# A nanobody against a Runella LytTR-type domain

The starting design was a 113-residue nanobody, modelled with its three CDR loops against an HTH LytTR-type domain-containing protein from Runella. The target sequence may represent a single domain.

Target: MNTFPSPPSTLSILRNKIRVPLSSIVRLEADKNYTYIILNDGRRLMTSRNLGSYQTELPESFVRVNKGCFLNLYYLNRRQGRQLLLSDGSVIPLARRKIKLLKSLSSSFV

Starting design: QVQLQESGGGLVQPGGSLRLSCAASGTILSLLLAGWYRQAPGKERELVASINGDGRTNYAESVEGRFTISRDNVKNTLYLQMNSLKPEDTAMYYCRDEFLDSWGQGTQVTVSS

Predicted structure:
Amino acid sequence: MNTFPSPPSTLSILRNKIRVPLSSIVRLEADKNYTYIILNDGRRLMTSRNLGSYQTELPESFVRVNKGCFLNLYYLNRRQGRQLLLSDGSVIPLARRKIKLLKSLSSSFV
Amino acid sequence: QVQLQESGGGLVQPGGSLRLSCAASGTILSLLLAGWYRQAPGKERELVASINGDGRTNYAESVEGRFTISRDNVKNTLYLQMNSLKPEDTAMYYCRDEFLDSWGQGTQVTVSS
Repeated sequence: MNTFPSPPSTLSILRNKIRVPLSSIVRLEADKNYTYIILNDGRRLMTSRNLGSYQTELPESFVRVNKGCFLNLYYLNRRQGRQLLLSDGSVIPLARRKIKLLKSLSSSFV
Repeated sequence: QVQLQESGGGLVQPGGSLRLSCAASGTILSLLLAGWYRQAPGKERELVASINGDGRTNYAESVEGRFTISRDNVKNTLYLQMNSLKPEDTAMYYCRDEFLDSWGQGTQVTVSS
């Protein structure tokens, strides 16, 4: 009987010096070549990696909602058109191209 | 294309219960922001119950106390437990992914003696 490995429960930053629980992360935001990791307690951690480099380390609850943001959907409160209202009161834009892409990927991987 | 499949509808007597299920397919589809809607013949589609990412729920006044929305994130499945059913609950019931604005095909609930 083969078992699949569990998804990681933390995100490692600063060459594995800091491990951040994935459940504590509200979103990741780009700032030029840096990424801010926004935590549910209000802290912001800056890393020297660009946003796209995190794609393979994030579970499926994290969605690239626009060019500058991975959003953890567990913190999504409401969608009004292309505005995403988060539990921390933030409003994040949802890019139209991302909606189309997300729908396509769901159907493409049978 | 996001696919949502409702099931669990049927014919039931007044006072009866049904449990609706909505299975989401796809590797990235999640029903973290989702709801159940219903549409009776000749009426507009209305929200019945919703659930958001942190698990907070909302209910239409006409169903509060009788219906319970819930979600199984492992199975990517949304549920609607419907108790104390009344003839006015007769409708086609639809699951909606509110994040992707996607709808299922619906499952019919008919409450009749």

Residues are numbered sequentially along each chain, without an antibody numbering scheme. In CDR3, F99 lay among target V63, V65, L73, L76, L84, L94 and L102, while L100 met target L102 and K103. In CDR1, L32 rested on target L73 and Y74, and L33 on target L76 and R78. In CDR2, N52, G53 and D54 hydrogen-bonded to target N77, L76 and Y74, respectively.

All structures and outcomes here were computed, and none was confirmed by experiment.

## 1. D54->N and E98->Y

Predicted binding under D54->N and E98->Y was severely impaired relative to the starting design. D54 had shared a backbone hydrogen bond with target Y74, and E98 had grazed target R79. The variant could not be placed reliably, so neither substitution could be singled out.

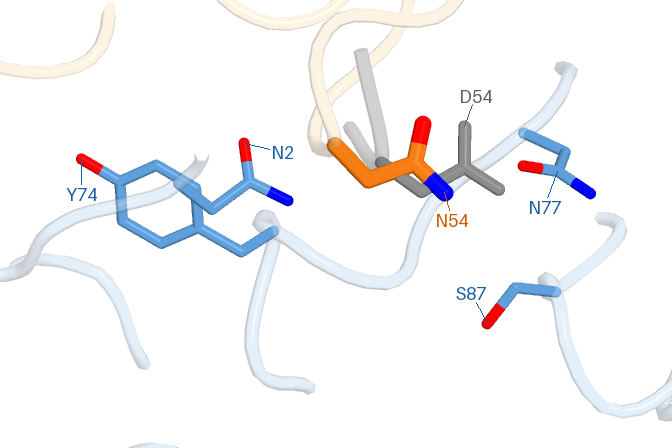
D54->N near target Y74 and N77, with the old side chain gray, the new one orange and target residues blue. Here and below, any dashes link polar atoms that lie close in one sampled model; a bond that most other predictions lack is treated as absent in the text.

## 2. L32->G

Introduced into the starting design, L32->G produced a large loss in predicted binding. Leucine had covered target L73 and Y74, whereas glycine only brushed L73. The lost hydrophobic packing was the likely cause.

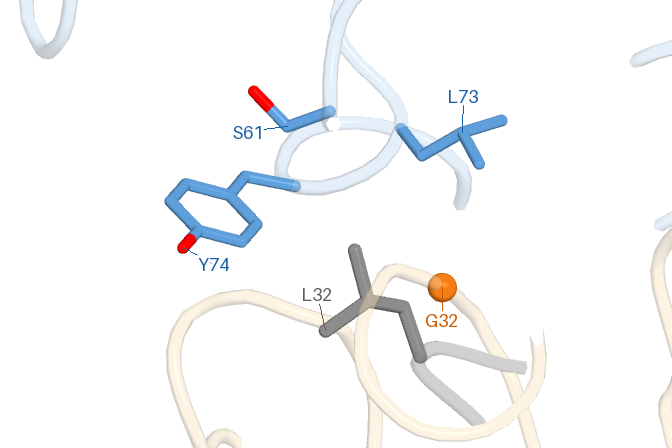
L32->G beside target S61, L73 and Y74.

## 3. F99->I

Carrying F99->I, the binder formed a far weaker modelled interaction than the starting design. Phenylalanine had occupied the hydrophobic pocket around target L76 and L102. No dependable pose emerged for isoleucine, whose shorter, branched side chain may have fitted poorly.

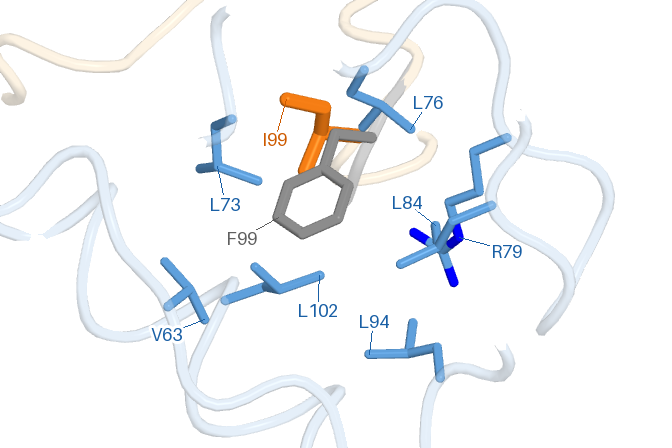
F99->I among target V63, L73, L76, L84, L94 and L102.

## 4. G53->F and D54->Y

The G53->F, D54->Y variant was predicted to bind far worse than the starting design. The original residues had paired backbone to backbone with target L76 and Y74. Adjacent rings may have crowded this close approach, although the variant's placement was uncertain.

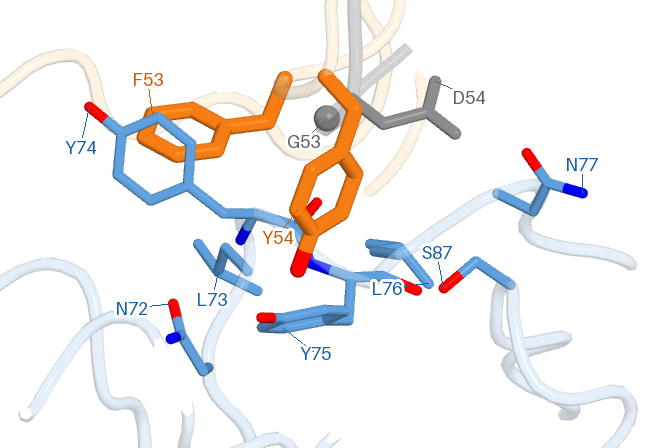
G53->F and D54->Y laid onto the earlier pose, near target Y74, Y75 and L76.

## 5. G26->S and D54->W

Binding was computed for G26->S with D54->W, which together hurt it greatly. In CDR1, S26 lost glycine's marginal contact with target S106. The binder adopted a different pose, in which W54 lay against target S61, L73, Y74 and F109 without the earlier backbone bond. The starting design remained the current lead.

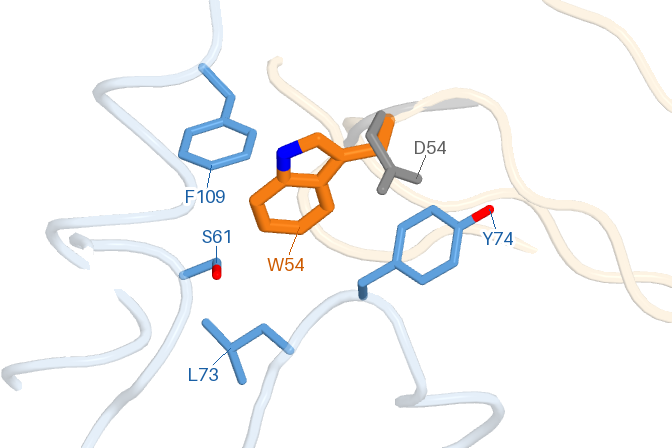
D54->W with target S61, L73, Y74 and F109, the old binder laid onto the new pose.

## 6. G53->Y

Predicted binding under G53->Y was sharply impaired. Glycine had bonded to the backbone of target L76, and the variant had no trustworthy pose. As with F53 in design 4, the loop may have lacked room for a ring or needed glycine's flexibility.

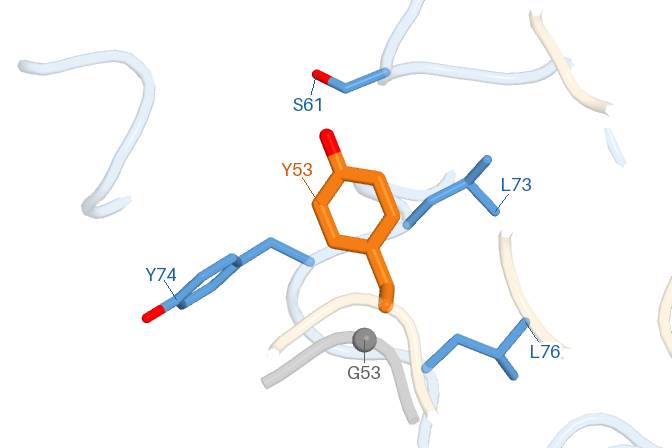
G53->Y near target L73, Y74 and L76.

## 7. D54->L

Introduced into the current lead, D54->L produced a gain in predicted binding. Leucine exchanged the backbone bond to target Y74 for packing against Y74 and Y75. Binder L33 took over from N52 in packing against target N77, and G53 lost its bond to target L76. An uncharged side chain probably suited the tyrosines better than a carboxylate, which is costly to bury. This design became the current lead.

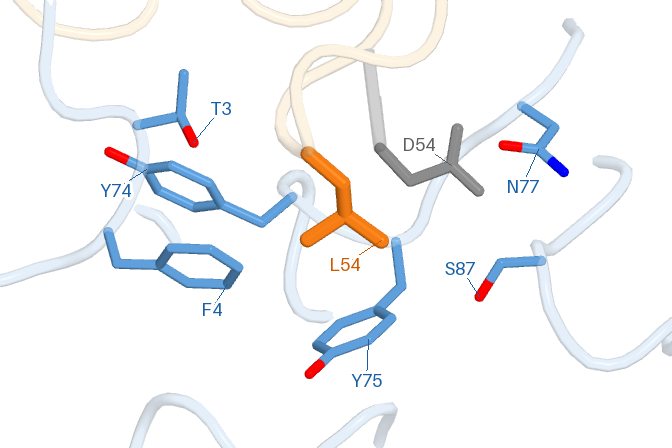
D54->L beside target Y74, Y75 and N77.

## 8. I28->G

Carrying I28->G, the binder formed a much weaker predicted interaction than the current lead. I28, in CDR1, had scarcely reached target E60, yet the variant could not be placed with confidence. So faint a contact did not explain the loss.

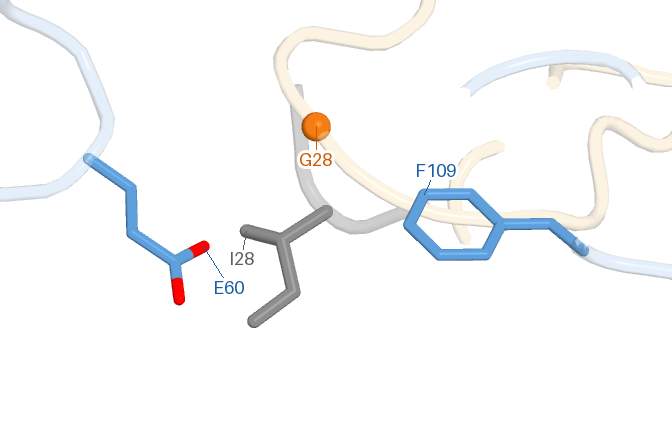
I28->G laid onto the earlier pose, near target E60 and F109.

## 9. L54->F

The L54->F variant was expected to bind far worse. The pose shifted, and the ring met target S61, L73 and Y74, abandoning Y75. Binder N52 and R56 engaged target Y74, and F99 packed against target R79. However, N52 lost its bond to target N77, L32 left target Y74, and F99 left target L73. The ring seemed to fit only by disturbing its neighbours, consistent with the Y54 and W54 designs.

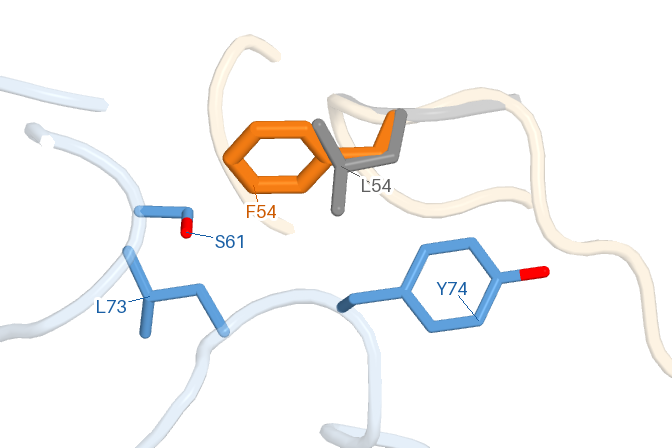
L54->F with target S61, L73 and Y74, the old binder laid onto the new pose.

## 10. T27->Y

Binding was modelled for T27->Y, which neither helped nor hurt appreciably. This CDR1 threonine had leaned on target F109, while tyrosine only skimmed target E60, V63 and F109. The ring apparently found no snug site, and it was not retained.

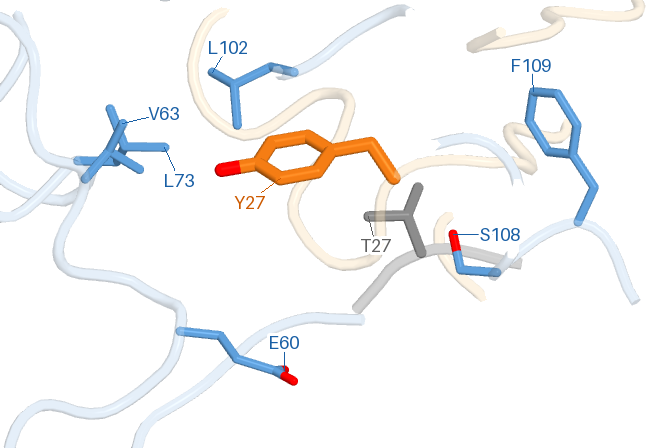
T27->Y near target E60, V63 and F109.

## 11. I28->G and L33->A

Predicted binding under I28->G and L33->A was improved. G28 had no lasting target contact. A33 still met target L76 but gave up leucine's contacts with N77 and R78. As the pose shifted, framework L47 reached target R78, N52 packed against target N77, and G53 paired with the backbone of target Y74, while L32 left target L73.

Only L33->A separated this design from design 8, suggesting that the smaller side chain let the binder settle differently. Whether G28 contributed was unresolved, because A33 was never tried without it. Both substitutions joined L54 in the current lead.

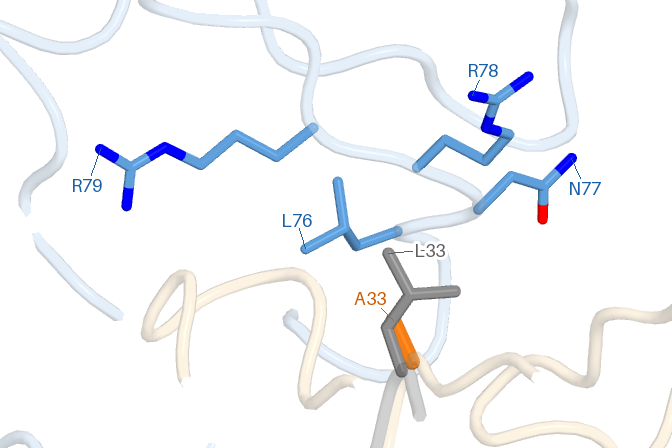
L33->A beside target L76, N77 and R78.

## 12. R96->T

Introduced into the current lead, R96->T produced a loss in predicted binding. This CDR3 arginine had hydrogen-bonded to the backbone of target R79. Threonine, presumably too short, made no persistent contact, and binder D101 also lost its packing against that target residue.

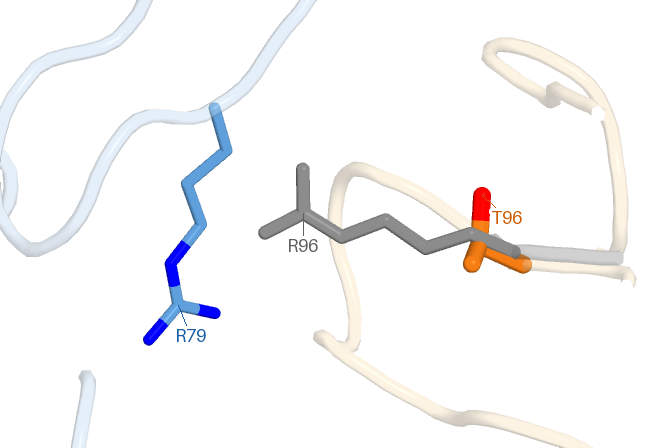
R96->T near target R79.

## 13. L29->Y and L32->P

Carrying L29->Y and L32->P, the binder formed a weaker computed interaction than the current lead. L29, in CDR1, had rested on target E60 and S61, whereas tyrosine found no regular partner. P32 met target L73 instead of Y74, and binder L100 gained packing against target L102. Either lost contact, or proline's backbone restraint, could have been responsible.

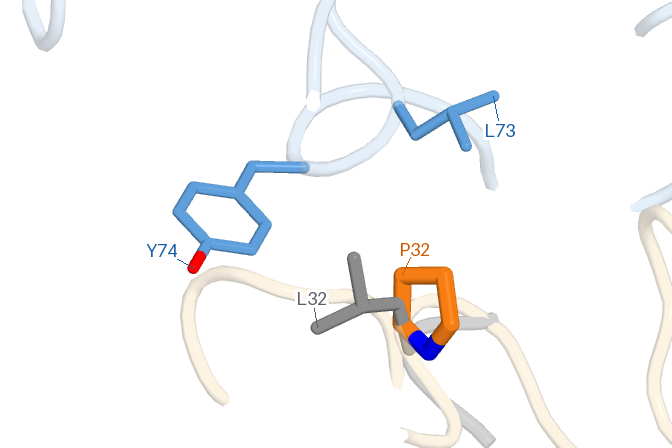
L32->P beside target L73 and Y74.

## 14. L100->I

The L100->I variant was predicted to bind about as well as the current lead. Leucine had only lightly touched target R79 and L102, and isoleucine settled against target S106. The position appeared peripheral in this pose, and leucine was kept.

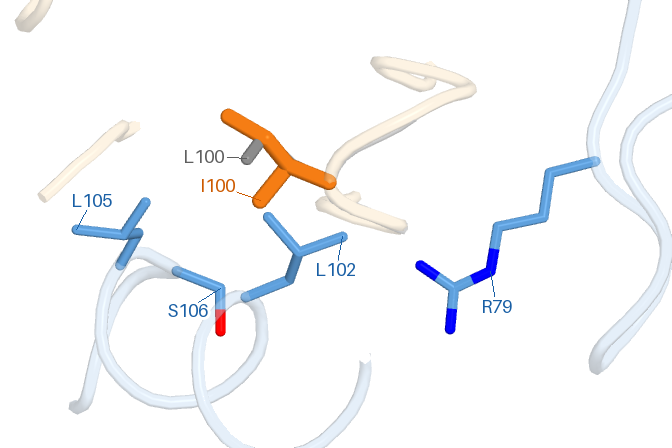
L100->I near target R79, L102 and S106.

## 15. F99->L

Binding was computed for F99->L, which hurt it. Leucine kept the backbone hydrogen bond to target R79 and the packing against L73, L76 and L102, but no longer reached V63, V65 or L84. In the shifted pose, binder L32 gained contact with target L73, and L100 with target L102. These gains apparently could not offset an underfilled pocket.

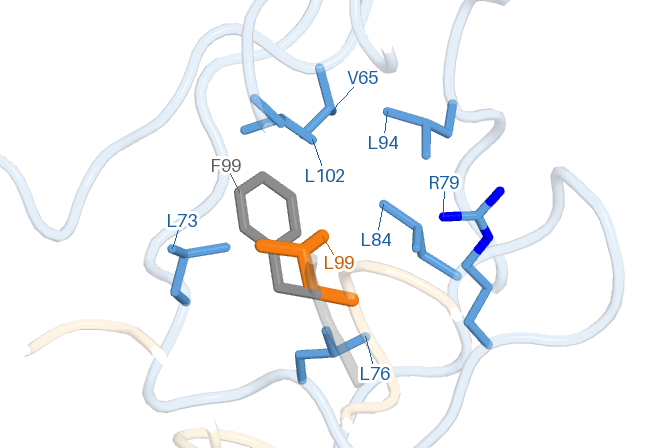
F99->L among target V65, L73, L76, L84 and L102.

## 16. L54->N

Predicted binding under L54->N was essentially preserved. Asparagine lost leucine's contact with target Y75, but lay against Y74 and hydrogen-bonded to its backbone. Polar bonding plausibly made up for the lost packing. This hinted that E98->Y had been the liability in design 1, although the backgrounds differed. Leucine was retained.

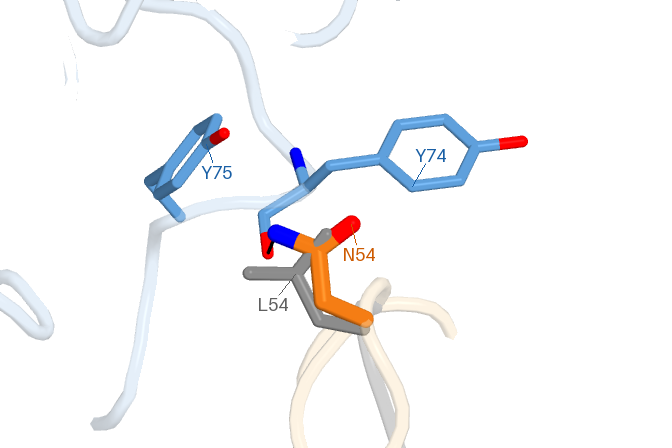
L54->N beside target Y74 and Y75.

## The final design and the target's preferences

Design 11 was the best overall. It carried I28->G, L33->A and D54->L and was predicted to bind far better than the starting design, with a confidently modelled interface.

Final design: QVQLQESGGGLVQPGGSLRLSCAASGTGLSLLAAGWYRQAPGKERELVASINGLGRTNYAESVEGRFTISRDNVKNTLYLQMNSLKPEDTAMYYCRDEFLDSWGQGTQVTVSS

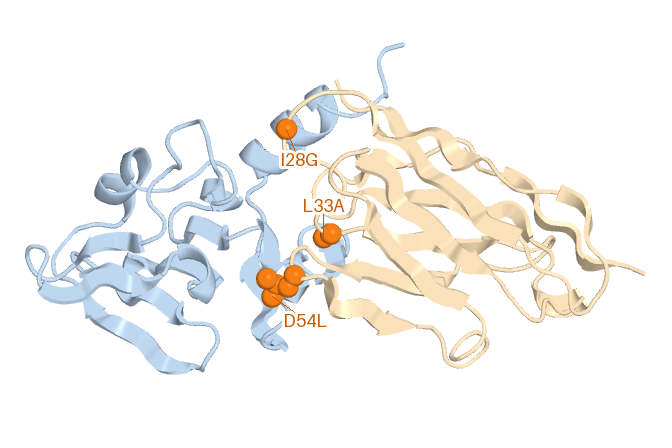
The final complex, with the target pale blue, the binder pale orange and the side chains that differ from the start as orange spheres.

The predictions favored phenylalanine at binder position 99, filling the target's hydrophobic pocket, and arginine at 96, reaching the backbone of target R79. In CDR2 they favored glycine at 53 and a medium-sized, uncharged residue at 54, leucine or asparagine, against target Y74. In CDR1 they favored leucine at 32 and, alongside G28, alanine at 33 against target L76. Support for binder L29 and E98 came only from paired substitutions, while positions 27 and 100 tolerated the changes tried.

The predictions disfavored aromatic rings at binder positions 53 and 54, smaller aliphatic residues at 99, threonine at 96 and glycine at 32. Glycine at 28 was also disfavored while leucine remained at 33.